# An antibody Fv against a WRKY domain

The target was a WRKY domain-containing protein from Pentapetalae, a large group of flowering plants; the sequence may represent just one domain. The site lay across several strands and neighbouring loops, rich in lysine and arginine, with tyrosines among them.

Target sequence: MASSSDLGEIINAPAPELKEQRIILKTKSEVDVLDDGYKWRKYGKKMVKSSPYPRNYYKCSAYGCPVKKRVERDRDDPAYVITTYDGIHTHSVPT

Starting antibody: VH: EVQLVESGGGLVQPGGSLRLSCATSGFTSDDYAMSWVRQAPGKGLVWIGEVKPEDNSTNYTPSLKDQFTISRDNAKNTLYLQMNSLRAEDTAVYYCTRFTVLDDENMVAVMLYWGQGTLVTVSS VL: DIQMTQSPSSLSASVGDRVTITCRASQDISKDLNWYQQKPGKAPKLLIYYANSLESGVPSRFSGSGSGTDFTFTISSLQPEDIATYYCQQSWFYPFTFGQGTKLEIK

Predicted complex (target, then binder):
Amino acid sequence: MASSSDLGEIINAPAPELKEQRIILKTKSEVDVLDDGYKWRKYGKKMVKSSPYPRNYYKCSAYGCPVKKRVERDRDDPAYVITTYDGIHTHSVPT
Amino acid sequence: EVQLVESGGGLVQPGGSLRLSCATSGFTSDDYAMSWVRQAPGKGLVWIGEVKPEDNSTNYTPSLKDQFTISRDNAKNTLYLQMNSLRAEDTAVYYCTRFTVLDDENMVAVMLYWGQGTLVTVSS
Amino acid sequence: DIQMTQSPSSLSASVGDRVTITCRASQDISKDLNWYQQKPGKAPKLLIYYANSLESGVPSRFSGSGSGTDFTFTISSLQPEDIATYYCQQSWFYPFTFGQGTKLEIK
Repeated sequence: MASSSDLGEIINAPAPELKEQRIILKTKSEVDVLDDGYKWRKYGKKMVKSSPYPRNYYKCSAYGCPVKKRVERDRDDPAYVITTYDGIHTHSVPT
Repeated sequence: EVQLVESGGGLVQPGGSLRLSCATSGFTSDDYAMSWVRQAPGKGLVWIGEVKPEDNSTNYTPSLKDQFTISRDNAKNTLYLQMNSLRAEDTAVYYCTRFTVLDDENMVAVMLYWGQGTLVTVSS
Repeated sequence: DIQMTQSPSSLSASVGDRVTITCRASQDISKDLNWYQQKPGKAPKLLIYYANSLESGVPSRFSGSGSGTDFTFTISSLQPEDIATYYCQQSWFYPFTFGQGTKLEIK
């Protein structure tokens, strides 16, 4: 299981109650989409007026898994990638 | 302005094949998931399947996957539905749709844009 | 597959009435539930997404609520132009599925 600390700095606290976990990573990276060990399928892209960089949206490929992620370059420091995870995986990291 | 226009519907005999087209404009096709949805006369909506952004991989309603193939030609801005071994119960209006991210915070995408549909009639 | 069950199948109401349609999912789908309106001979039109968010340009008399398995769609004051069939649709996981529809008529 790859931890979020192996991939970058967590910059928010997860919601505690009925809301699913949300984790925001900030990672210095030349690569736009980090390899976190899970398999992902892109389902969307959005151009945001406040940034020259698109937001890309992915859903975990594992059957029945609810996890989504949003990936974008940091507008203020483009050396960094901001990855936002929503949800908790229902399976371990695939081999 | 986003536009989706289906074509290729018509009368076909049972056991026949037909290819539907969905001409797209107003967006870059490769950036979006797109789907086919059908509706038999007087009946509800049935999702057939989708093609995903970038790699054009597909996913289908399992009961339909042996009969239908979805493909996309991004250079021609066209989504296709190949239908084989057609039966009377495949008579329906066929719609193409485009997914759109509407809720950035919750990462929500929905089938927002729809064509007007093309009618396929399977009759002996 | 996730089964979506709407109730009622059809409904007749007067202009100005409050109209309520329910949708039940066969498993927890969180808030990944959308509501579409379809008028005869037309493609479906998105009204509500993510259980309770109103699509741009949709009148405020339309609303949605619910999470998990039980969802409600409401028209606060029925108008003549609201004659249509209404569908719920889940986007939680493949295959995406629709409810069987609720046909709404004006008395």

All structures and changes in binding described here were computed, and none was measured. H: and L: mark the antibody's heavy and light chains, each numbered sequentially, and residues without a prefix belong to the target.

## CDR-L1 and CDR-H3

We began with phenylalanine in place of L:Asp32, which only grazed Lys68. By the model, this design was far less likely to bind. No reliable pose emerged, perhaps because a bulky ring suited the lysine's surroundings poorly.

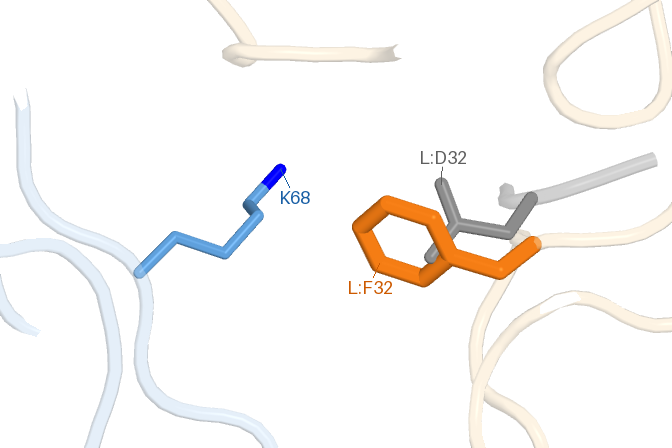
Phenylalanine in place of L:Asp32 near Lys68, with the old side chain gray, the new one orange and the target blue. The close-ups each come from a single predicted structure, whose polar contacts are dashed; a bond that most other predictions lack is treated as absent in the text.

Next came isoleucine in place of H:Asp104, which formed salt bridges with Arg55 and Arg70 and a hydrogen bond to Tyr57. Predicted binding was much weaker. Again the model found no convincing pose, probably because a hydrocarbon side chain could satisfy none of those polar partners.

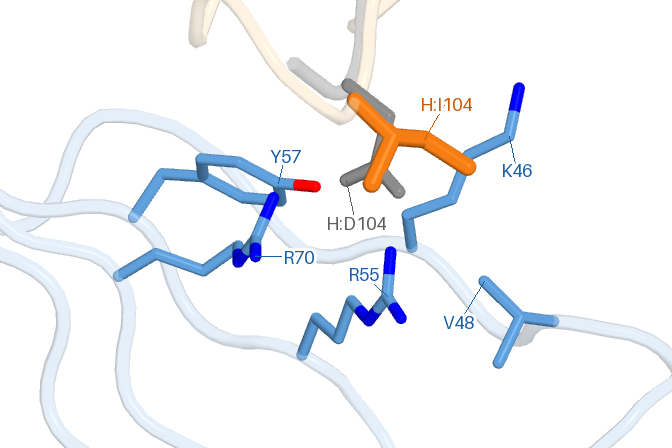
Isoleucine in place of H:Asp104, with Arg55, Tyr57 and Arg70.

## CDR-H2 and CDR-L3

One step combined leucine in place of H:Pro53, which rested against Lys42 and Tyr43, with isoleucine in place of L:Phe93, which lay on Tyr63 and Gly64. The pair was predicted to bind more tightly and became the best design so far. The leucine made no lasting contact, while the isoleucine met Gly64 and Pro66. Elsewhere, H:Glu50 gained a salt bridge with Arg41. The interface may have settled more comfortably, but neither swap could be credited alone.

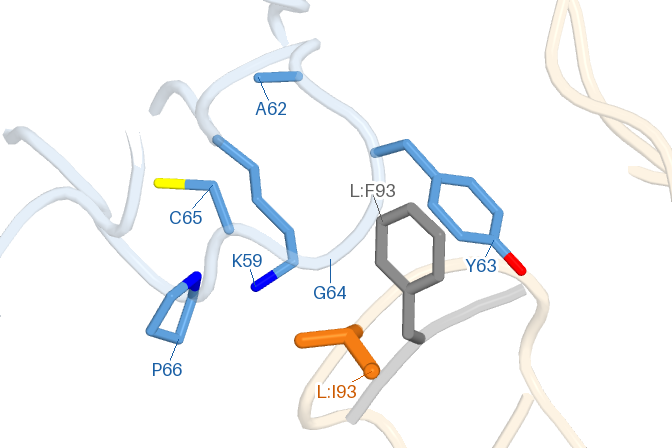
Isoleucine in place of L:Phe93, beside Tyr63, Gly64 and Pro66.

On that design we tried glycine in place of H:Ser57, which hydrogen-bonded to Arg41. The model rated binding more likely, and this swap was carried forward too. Glycine held no contact itself, but H:Asp31 gained a backbone hydrogen bond with Gly44, and H:Val101 reached Tyr43. Added backbone freedom may have helped the neighbouring loops settle.

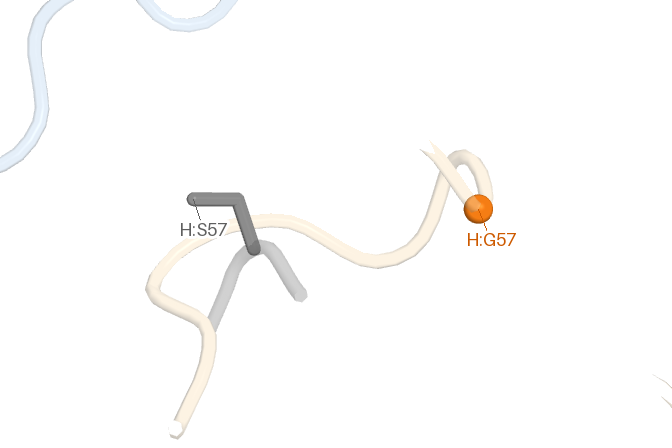
Glycine in place of H:Ser57, with the old binder overlaid on the new pose.

## CDR-H1

We then put threonine in place of H:Tyr32, which lightly brushed the stretch from Lys42 to Lys45. This was predicted to bind far more weakly than the best design so far. The pose shifted, threonine only skimmed Lys45, and H:Asp31 lost its Lys42 salt bridge and Gly44 hydrogen bond. The ring may have been bracing the loop.

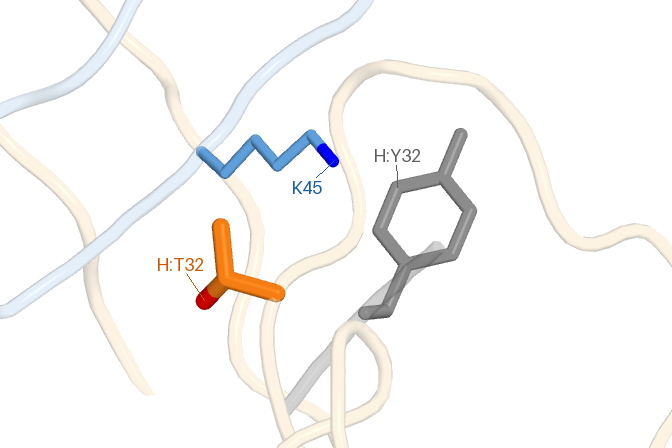
Threonine in place of H:Tyr32 near Lys45, with the old binder overlaid on the new pose.

Next door we tried proline in place of H:Asp31, which paired with Lys42 and Lys45 and bonded backbone to backbone with Gly44. Binding became much less likely, by the model. Proline kept no stable contact, the pose moved, and H:Ala33 and H:Val101 left Tyr43. Its rigid ring and missing backbone NH plausibly disturbed the loop's fit along the strand.

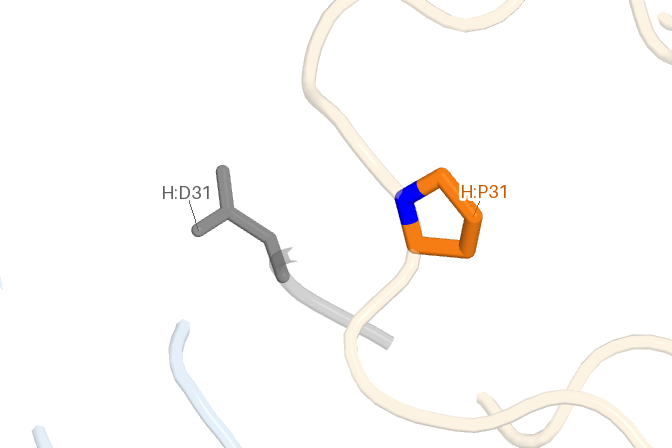
Proline in place of H:Asp31, with the old binder overlaid on the new pose.

## Around the heavy-chain loops

The next swap was arginine in place of H:Glu54, then hydrogen-bonded to Ser61. The design was predicted to bind more weakly and was set aside. Arginine found no regular partner, and the recently gained contacts with Gly44 and Tyr43 disappeared. A positive charge was probably unwelcome on so basic a surface.

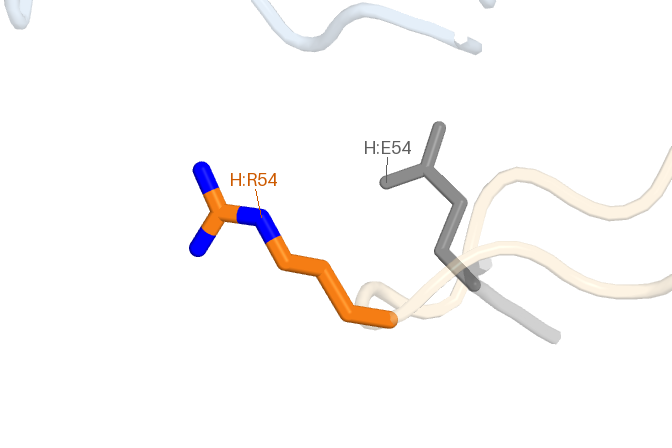
Arginine in place of H:Glu54, with the old binder overlaid on the new pose.

In CDR-H3 we tested valine in place of H:Leu102, which scarcely reached Lys46. Predicted binding was essentially unchanged, so leucine stayed. Valine made no persistent contact, suggesting that little depended on the extra length.

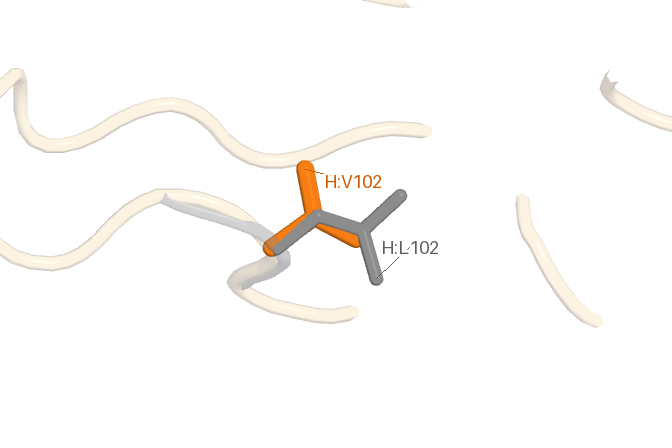
Valine in place of H:Leu102.

## The strand and loop around Lys59

Two swaps came together: serine in place of H:Thr58, which touched Tyr63 and bonded to the Ser61 backbone, and phenylalanine in place of L:Tyr94, which leaned on Arg41 and Lys59. The model saw about the same chance of binding, and neither was kept. Serine retained only Tyr63, and phenylalanine only Arg41, so the lost contacts seemed dispensable.

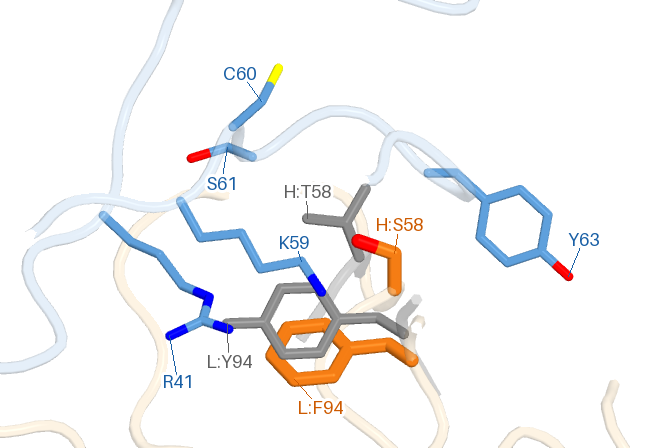
Serine in place of H:Thr58 and phenylalanine in place of L:Tyr94, with Arg41, Lys59, Ser61 and Tyr63.

## The strand from Arg41 to Lys45

We returned to CDR-H1 with glutamine in place of H:Tyr32 and its glancing contacts along this strand. Binding was predicted to be far weaker. Glutamine gained a hydrogen bond to the Lys45 backbone, yet H:Asp31 lost the same bonds as with threonine. A new polar contact apparently could not replace the ring's support.

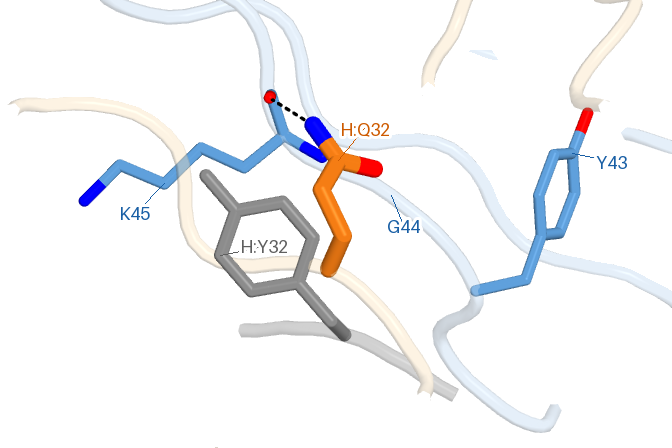
Glutamine in place of H:Tyr32, with Tyr43, Gly44 and Lys45.

Then came serine in place of H:Lys52, which had initially touched Arg41 but by now held no consistent contact. Predicted to bind more tightly, this became the best design so far. Serine nestled against Arg41 and hydrogen-bonded to the Lys42 backbone, while H:Glu54 gained a salt bridge with Lys42 and H:Thr58 a backbone bond to Arg41. Removing a long, positive side chain likely let CDR-H2 approach the basic strand.

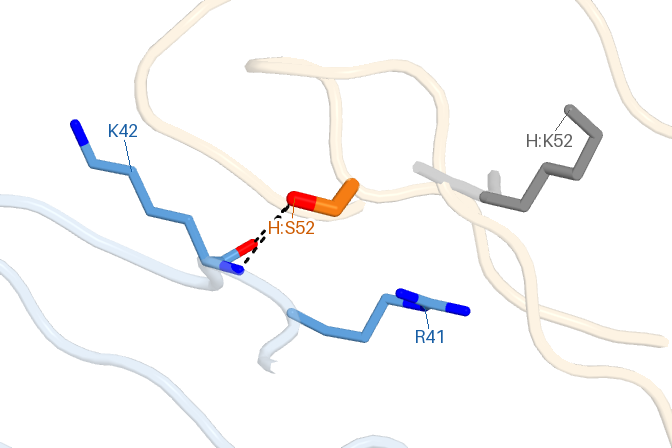
Serine in place of H:Lys52 beside Arg41 and Lys42, with the old binder overlaid on the new pose.

## Light-chain contacts and CDR-H1

From there we tried glutamate in place of L:Asp32, now salt-bridged to Lys68, and phenylalanine in place of L:Ile93, which covered Gly64, Cys65 and Pro66. Predicted binding hardly moved, and the pair was dropped. Glutamate preserved the bridge, and phenylalanine kept Gly64 and Cys65. Each apparently offered enough of the same chemistry.

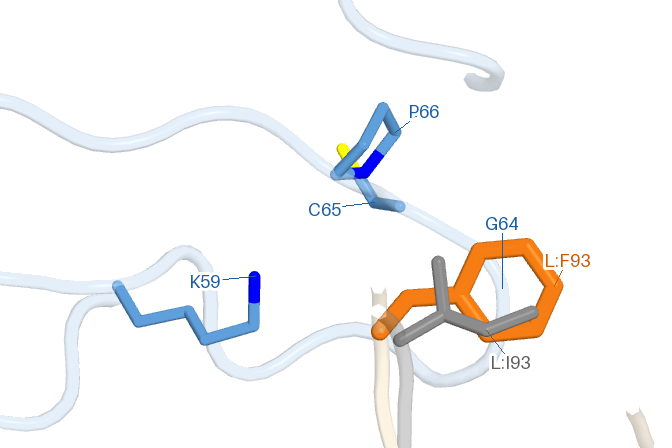
Phenylalanine in place of L:Ile93, with Gly64, Cys65 and Pro66.

Another step paired glutamate in place of H:Asp31, still engaging Lys42, Gly44 and Lys45, with phenylalanine in place of H:Tyr32, which grazed Lys42 and Tyr43. This design was about as likely to bind, by the model, and was not adopted. Glutamate merely brushed Lys45 and phenylalanine had no firm contact, though H:Leu53 gained a backbone bond with Lys42. The salt bridges of H:Asp31 thus looked replaceable, and the retained ring may have preserved the loop's shape.

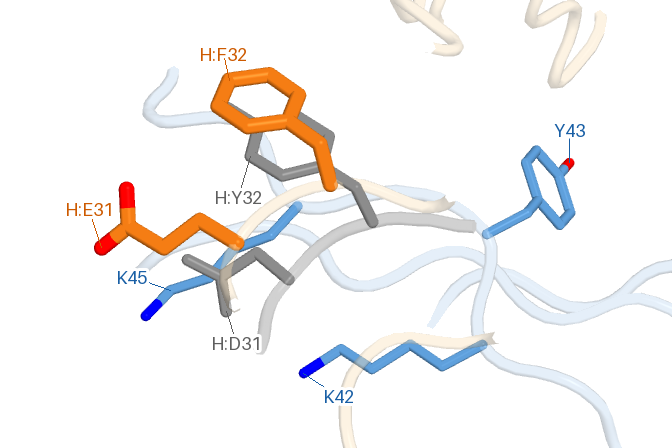
Glutamate in place of H:Asp31 and phenylalanine in place of H:Tyr32, with Lys42, Tyr43 and Lys45.

## CDR-L3 and CDR-H3

We tested glutamate in place of L:Tyr94, which now lay against Lys59, Ser61 and Tyr63 and shared a backbone bond with Gly64. The prediction stayed level, so tyrosine remained. Glutamate formed salt bridges with Arg41 and Lys59, but several CDR-H2 bonds to Arg41 and Lys42 vanished. Gains and losses may have cancelled.

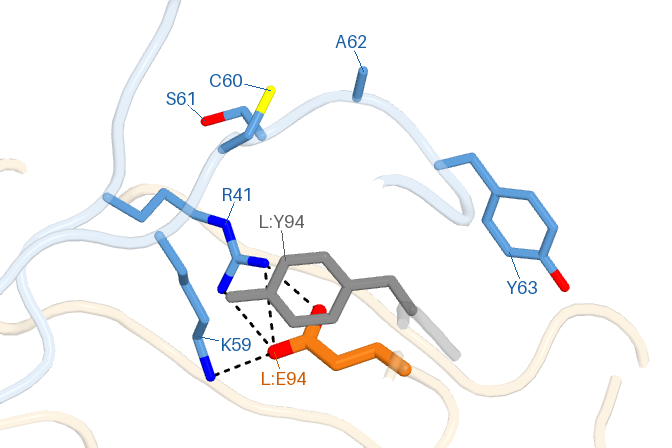
Glutamate in place of L:Tyr94, with Arg41, Lys59, Ser61 and Tyr63.

We also put arginine in place of H:Val101, which sat against Tyr43, Gly44 and Tyr57. The model predicted much weaker binding. Arginine held no stable contact, and H:Asp31, H:Ser52 and H:Asp104 each lost an interaction. A long cation probably fitted poorly on this aromatic patch amid positive charges.

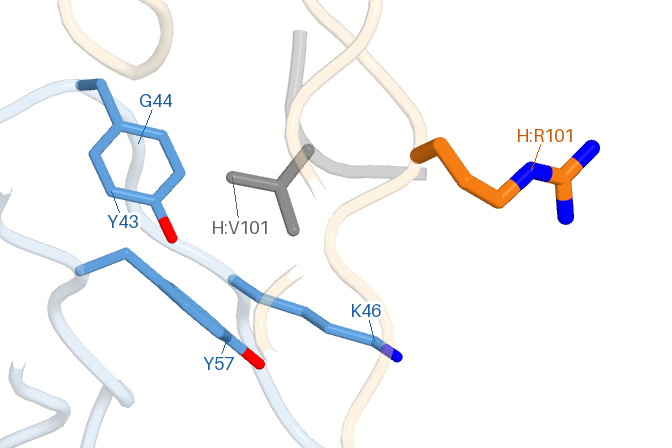
Arginine in place of H:Val101, with Tyr43, Gly44, Lys46 and Tyr57.

## The whole interface

The best design overall carried H:Ser52, H:Leu53, H:Gly57 and L:Ile93. It was predicted to bind far more tightly than the start, with a confidently modelled interface.

Final antibody: VH: EVQLVESGGGLVQPGGSLRLSCATSGFTSDDYAMSWVRQAPGKGLVWIGEVSLEDNGTNYTPSLKDQFTISRDNAKNTLYLQMNSLRAEDTAVYYCTRFTVLDDENMVAVMLYWGQGTLVTVSS VL: DIQMTQSPSSLSASVGDRVTITCRASQDISKDLNWYQQKPGKAPKLLIYYANSLESGVPSRFSGSGSGTDFTFTISSLQPEDIATYYCQQSWIYPFTFGQGTKLEIK

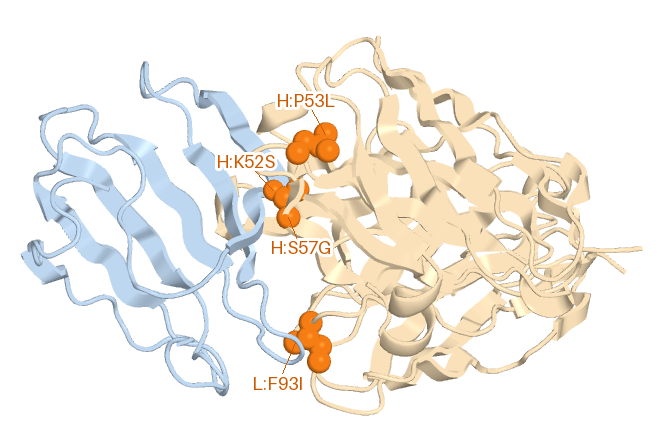
The final complex, with the target pale blue, the binder pale orange and the changed side chains as orange spheres.

The predictions favored acidic side chains facing the basic surface, notably H:Asp104 at Arg55 and Arg70, H:Glu54 at Lys42, and an acid at L:32 beside Lys68. They favored compact, nonpolar H:Val101 on Tyr43 and Tyr57, an aromatic ring at H:32, and small residues at H:52 and H:57. Unchanged throughout, H:Met107 spanned Tyr57 and Lys68 to Arg70, H:Glu105 paired with Arg22, and L:Trp92 covered Pro66. L:93 accepted either hydrophobic residue tried, and L:94 tolerated a ring or an acid.

The predictions argued against positive charges at H:52, H:54 and H:101, proline at H:31, losing the ring at H:32, and hydrophobic replacements for the acids at H:104 and L:32.